The surface this binder covers is a stretch of helices on subunit IIA of a Metabacillus PTS lactose/cellobiose transporter, where leucines, methionines and aromatic rings lie among polar and charged side chains. The binder is a 70-residue minibinder that lays two helices across it.

Target sequence: MVQEKRRIKIVQDLELIPFQIISEVGAARSSFMEALMHGRKGEYAEAKEKVLEAQAYLSAGHKVHAGLVQKEAAGEEVKVTLLMVHAEDLMITTETMGEMVKEMIHMYKEFRRS

Starting binder sequence: SLIEFLMRAVKEQYEQDVRLVERSLKDIDAADDDDDDEKANEIREEARELLPMLEYNYERQMRGIREFAQ

Every structure and binding outcome here comes from computation, not measurement. Each variant mutates the baseline, the best binder so far, which at first is the starting design.

The first variant changes aspartate 17 to leucine, methionine 53 to threonine and arginine 60 to asparagine. Per the model, binding falls below the baseline. The variant cannot be placed reliably, so only the old contacts offer clues: Asp17 hydrogen-bonds to target His86, Met53 touches target Ser23, and Arg60 forms salt bridges with target Glu34 and Glu53. Losing any of these could matter.

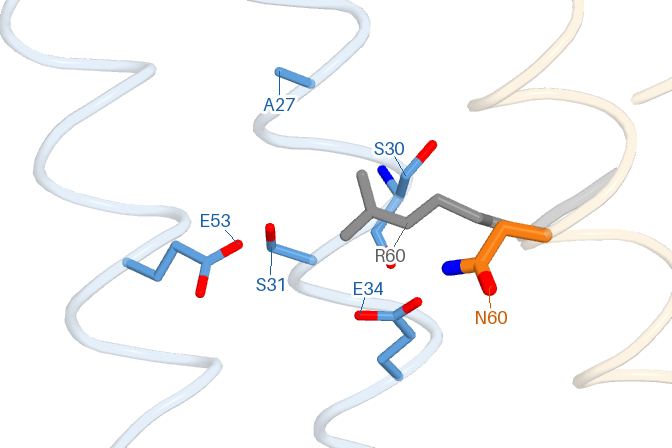
Arginine 60 to asparagine, overlaid on the baseline pose near target Ser30, Glu34 and Glu53, with the old side chain gray, the new one orange and target residues blue. Only one of the repeated predictions is pictured each time, with dashes for its possible hydrogen bonds; the text goes by what most predictions agree on, which may be fewer bonds.

In silico, changing alanine 31 to tryptophan, glutamate 46 to threonine and arginine 60 to histidine should lower affinity. No dependable pose emerges. Threonine may cover target Leu16 and Phe19 less well than Glu46, and a mostly neutral histidine is unlikely to keep arginine's salt bridges. Binder Ala31 has no steady contact to lose.

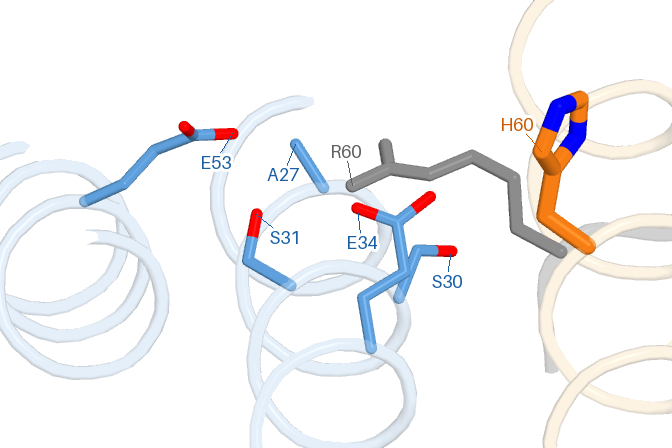
Arginine 60 to histidine, overlaid on the baseline pose near target Ser30, Glu34 and Glu53.

A binder with serine 24 to threonine, aspartate 32 to serine and glutamate 45 to arginine is predicted to be a weaker hit than the baseline. Of the original residues, only Ser24 steadily touches the target, at Phe19. A branched threonine might fit poorly there, but the new pose is too uncertain to tell.

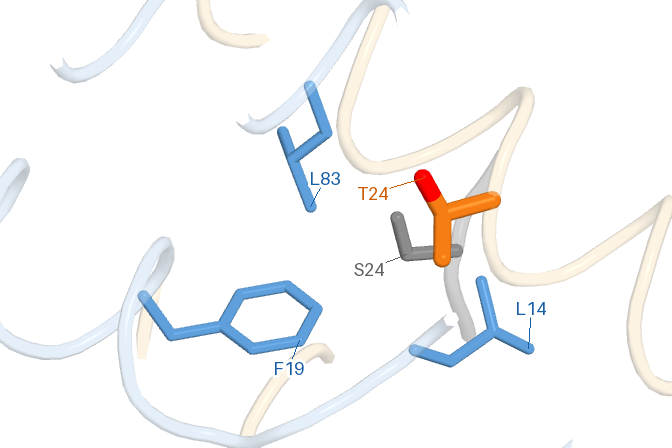
Serine 24 to threonine, with target Leu14, Phe19 and Leu83.

After alanine 40 to methionine, modelled binding moves downward. The alanine has no lasting target contact and the variant has no trustworthy pose, so contacts do not explain the loss.

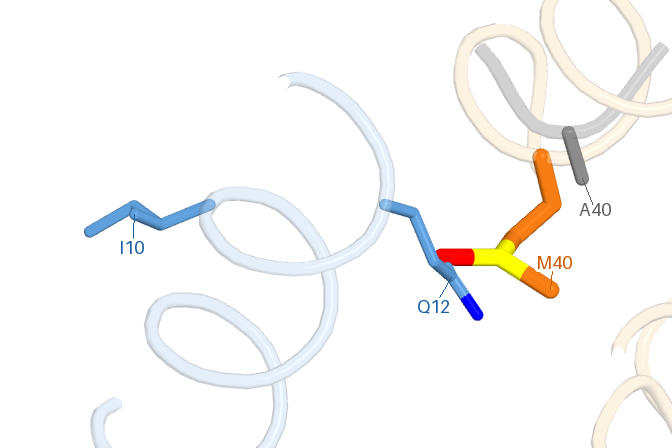
Alanine 40 to methionine, with target Ile10 and Gln12.

Mutating glutamine 16 to methionine should leave computed affinity about the same. Both side chains rest against target His86, which suggests that their similar length matters more than their polarity. The baseline stays.

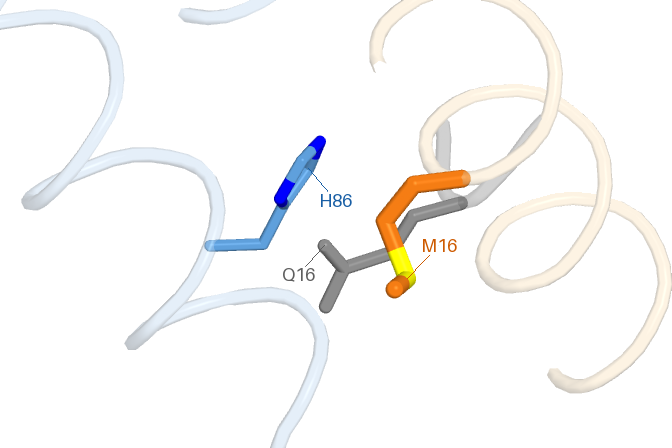
Glutamine 16 to methionine, with target His86.

Combining glutamate 42 to tyrosine, arginine 60 to asparagine and phenylalanine 68 to proline gives a weaker predicted hit. Its placement is uncertain. In the baseline, Glu42 touches target Leu16, Arg60 makes its salt bridges, and Phe68 lies against target Leu36, Arg40 and Tyr108. Proline removes that aromatic ring and tends to disrupt helices, though its share of the loss cannot be separated.

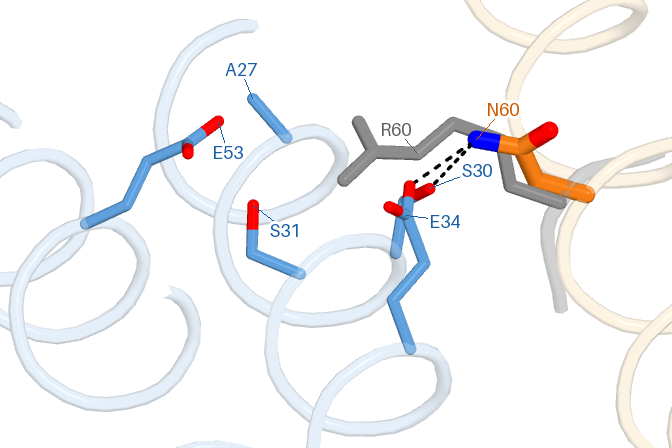
Arginine 60 to asparagine, with target Ser30, Ser31, Glu34 and Glu53.

With glutamine 13 to asparagine, asparagine 57 to aspartate and arginine 63 to alanine, modelled binding rises. Asp57 keeps the hydrogen bonding to target Ser30, and its negative charge adds a salt bridge with target Arg6. Asn13 still touches target Leu90, position 63 remains without a steady partner, and binder Leu2 now meets target Met104. The new contacts plausibly help, but no mutation is isolated. All three enter the baseline.

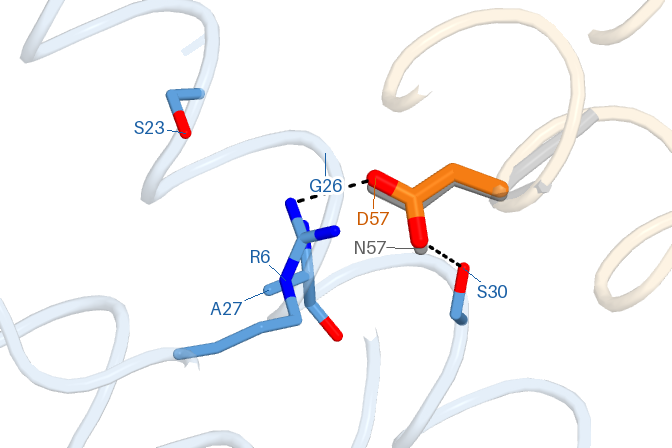
Asparagine 57 to aspartate, with target Arg6, Gly26 and Ser30.

In silico, serine 24 to asparagine, methionine 53 to phenylalanine and glycine 64 to leucine should reduce affinity. Each reaches more surface: Asn24 adds target Leu83, Phe53 adds target Val2, and Leu64 presses on target Met33, Glu34 and Met37, a patch glycine only grazes. Yet binder Leu2 leaves target Met104, Asn13 leaves target Leu90, and Asp57 loses its backbone hydrogen bond to target Ser30. The added bulk may shift the binder out of position.

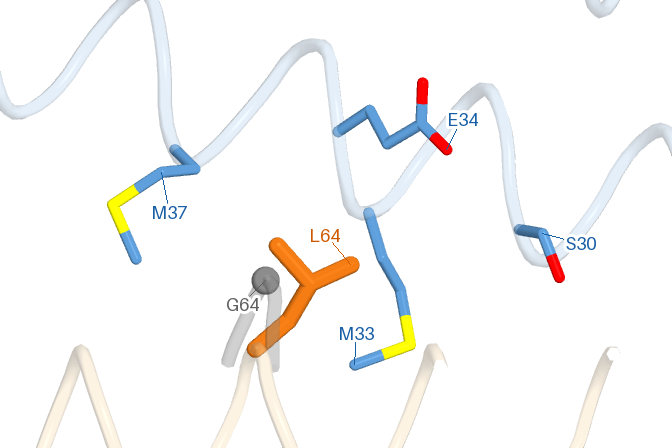
Glycine 64 to leucine, with target Met33, Glu34 and Met37.

The binder with leucine 2 to phenylalanine is a weaker hit in the model. The ring still touches target Met104, and binder Phe68 gains contact with target Tyr108, so the contacts leave the decline unexplained.

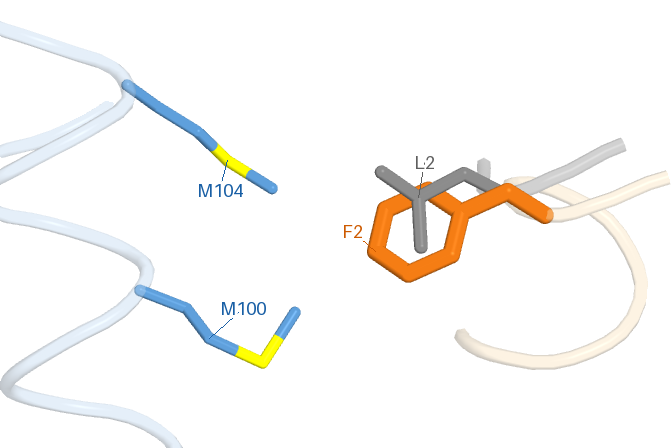
Leucine 2 to phenylalanine, with target Met100 and Met104.

After aspartate 17 to glutamate, alanine 47 to leucine and glycine 64 to glutamine, predicted binding drops sharply. The model finds no reliable pose. These mutations enlarge residues beside the target's His86, Phe19 and Met33, respectively, so crowding is a reasonable guess.

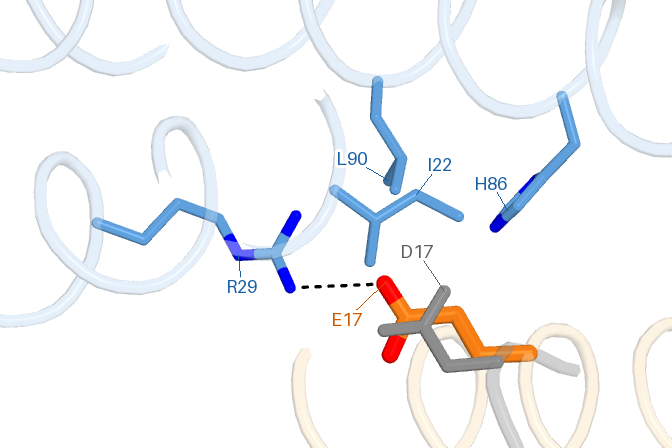
Aspartate 17 to glutamate, with target Arg29, His86 and Leu90.

In silico, tyrosine 56 to glycine should raise affinity greatly. The tyrosine leans on target Val2 and Gln3, whereas glycine holds no steady contact. Elsewhere, binder Phe5, Asn13 and Phe68 gain contacts with target Met100, Arg29 and Tyr108, respectively. Meanwhile, Asp57 loses its backbone hydrogen bond to target Ser30, and Arg60 its salt bridge with target Glu34. Removing the ring may let the binder settle better across the target's helices. Gly56 joins the baseline.

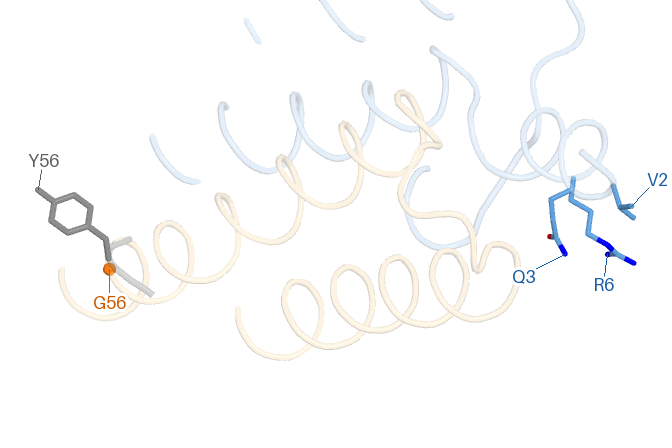
Tyrosine 56 to glycine, with target Val2, Gln3 and Arg6.

A variant with aspartate 17 to serine, serine 24 to threonine and phenylalanine 68 to methionine is predicted to be a far weaker hit. Ser17 retains hydrogen bonding to target His86, and Thr24 still touches target Phe19. Met68 keeps target Leu36 and a backbone hydrogen bond to target Arg40, but gives up the ring's packing against target Arg40, Met104 and Tyr108. The binder's first helix also loses contacts with target Met100, Met104 and Arg29. The missing ring is a plausible, unproven cause.

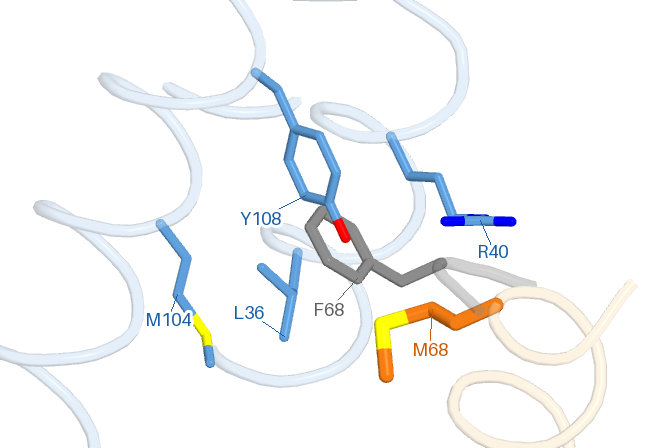
Phenylalanine 68 to methionine, with target Leu36, Arg40, Met104 and Tyr108.

With leucine 2 to alanine, glycine 64 to aspartate and glutamate 67 to glutamine, modelled binding falls steeply. The pose is unresolved, leaving only inference. Alanine probably cannot span target Met100 and Met104 as leucine does, and aspartate would put a charge beside the target's nonpolar Met33, Leu36 and Met37. The Glu67 contact with target Met37 may change too.

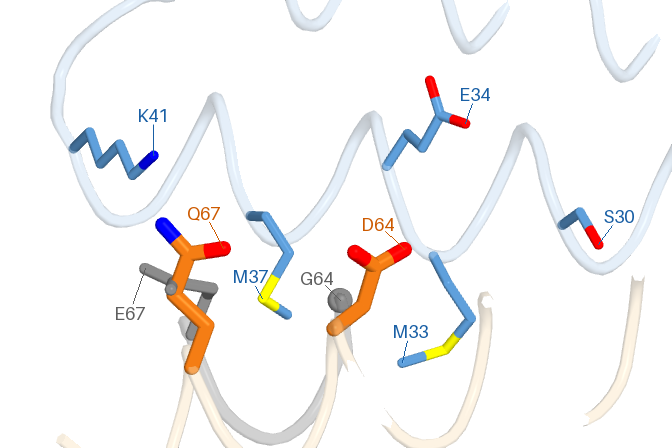
Glycine 64 to aspartate and glutamate 67 to glutamine, with target Met33, Glu34, Met37 and Lys41.

Changing aspartate 32 to serine, aspartate 57 to asparagine and phenylalanine 68 to methionine should lower computed affinity greatly. Position 32 has no steady contact either way. Asn57 adds contact with target Gly26 and a backbone hydrogen bond to target Ser30, and binder Arg60 regains target Glu34. Met68 picks up target Met37 but again loses target Met104 and Tyr108, while the first helix sheds the same contacts as in the other Met68 variant. The repetition strengthens the case for the ring without isolating it.

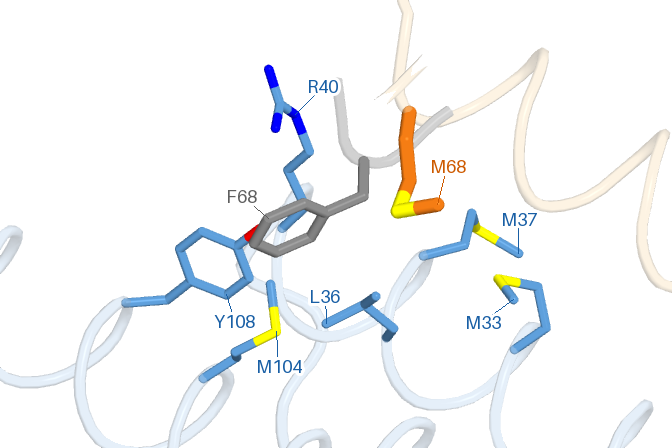
Phenylalanine 68 to methionine, with target Leu36, Met37, Arg40, Met104 and Tyr108.

The binder with alanine 9 to asparagine, aspartate 17 to serine and glutamate 49 to glutamine is a stronger predicted hit. Where Ala9 merely brushes target Met97, Asn9 hydrogen-bonds to target Arg29, a good donor for an amide oxygen, although binder Asn13 loses contact with that arginine. Ser17 keeps the hydrogen bonds to target His86 without aspartate's packing, and position 49 still has no steady partner. The new bond may explain the gain, and Ser17 is evidently tolerated in this combination. All three mutations are carried forward.

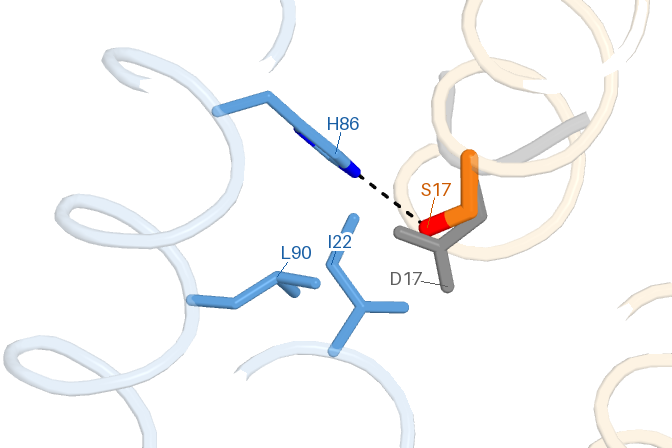
Aspartate 17 to serine, with target Ile22, His86 and Leu90.

After valine 10 to isoleucine, leucine 50 to phenylalanine and glutamine 70 to leucine, binding declines in the model. Ile10 reaches target Met33, and Leu70 preserves the backbone hydrogen bond to target Arg40. Phe50 keeps target Phe19 and Ser23 but loses Ile22. Binder Ser24 and Ile43 also leave target Phe19, and Glu42 leaves target Leu16, suggesting that the larger ring disturbs its neighbours.

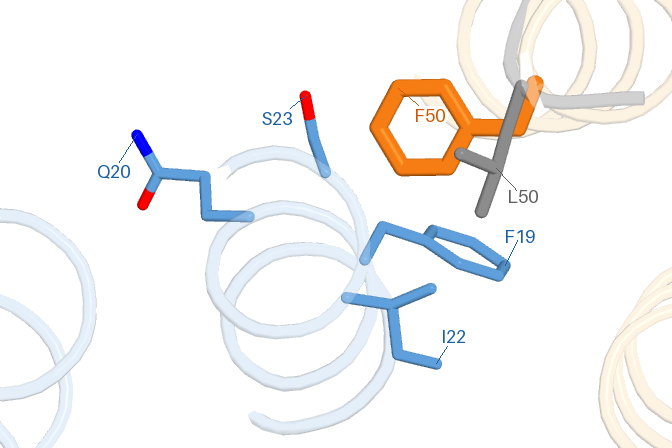
Leucine 50 to phenylalanine, with target Phe19, Ile22 and Ser23.

In silico, methionine 7 to glutamate should not appreciably alter affinity. Neither side chain steadily contacts the target, which probably explains why the charge is tolerated. The mutation is not kept.

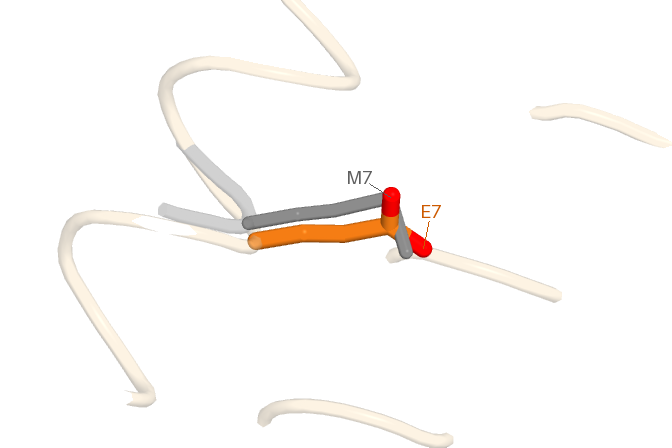
Methionine 7 to glutamate, with no target residue close enough to draw.

The best design overall carries alanine 9 to asparagine, glutamine 13 to asparagine, aspartate 17 to serine, glutamate 49 to glutamine, tyrosine 56 to glycine, asparagine 57 to aspartate and arginine 63 to alanine. It is predicted to bind far better than the start, with a confidently modelled interface.

Final binder sequence: SLIEFLMRNVKENYEQSVRLVERSLKDIDAADDDDDDEKANEIREEARQLLPMLEGDYERQMAGIREFAQ

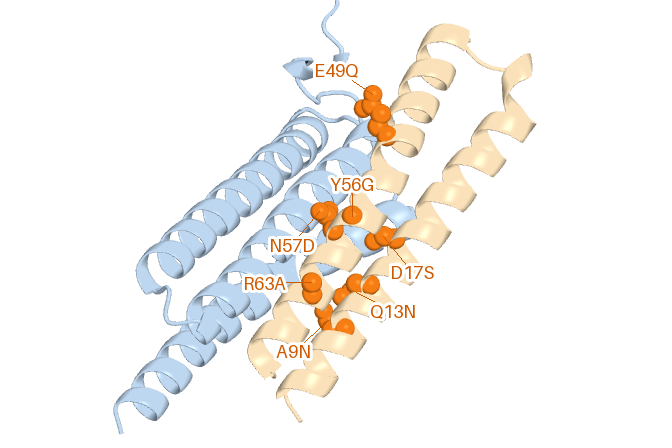
The final complex, with the target pale blue, the binder pale orange and side chains that differ from the start as orange spheres.

For this target, the predictions favor closely fitted nonpolar side chains at both ends of the interface. At one end, binder Val21, Ile43, Ala47 and Leu50, along with the small Ser24, surround target Phe19. At the other, binder Leu2 and Leu6 meet target Met104, while the aromatic Phe68 spans target Leu36, Arg40, Met104 and Tyr108. Between them, the predictions favor polar partners: Asn9 for target Arg29, serine or aspartate at 17 for target His86, and Asp57 and Gln61 for target Ser30.

The clearest single preference is glycine over tyrosine at binder position 56. Single mutations also argue against phenylalanine at 2 and methionine at 40. With less certainty, because the mutations come in groups, the predictions discourage removing the ring at 68, shortening Leu2, replacing Arg60, or enlarging binder residues 24, 47, 50 and 64.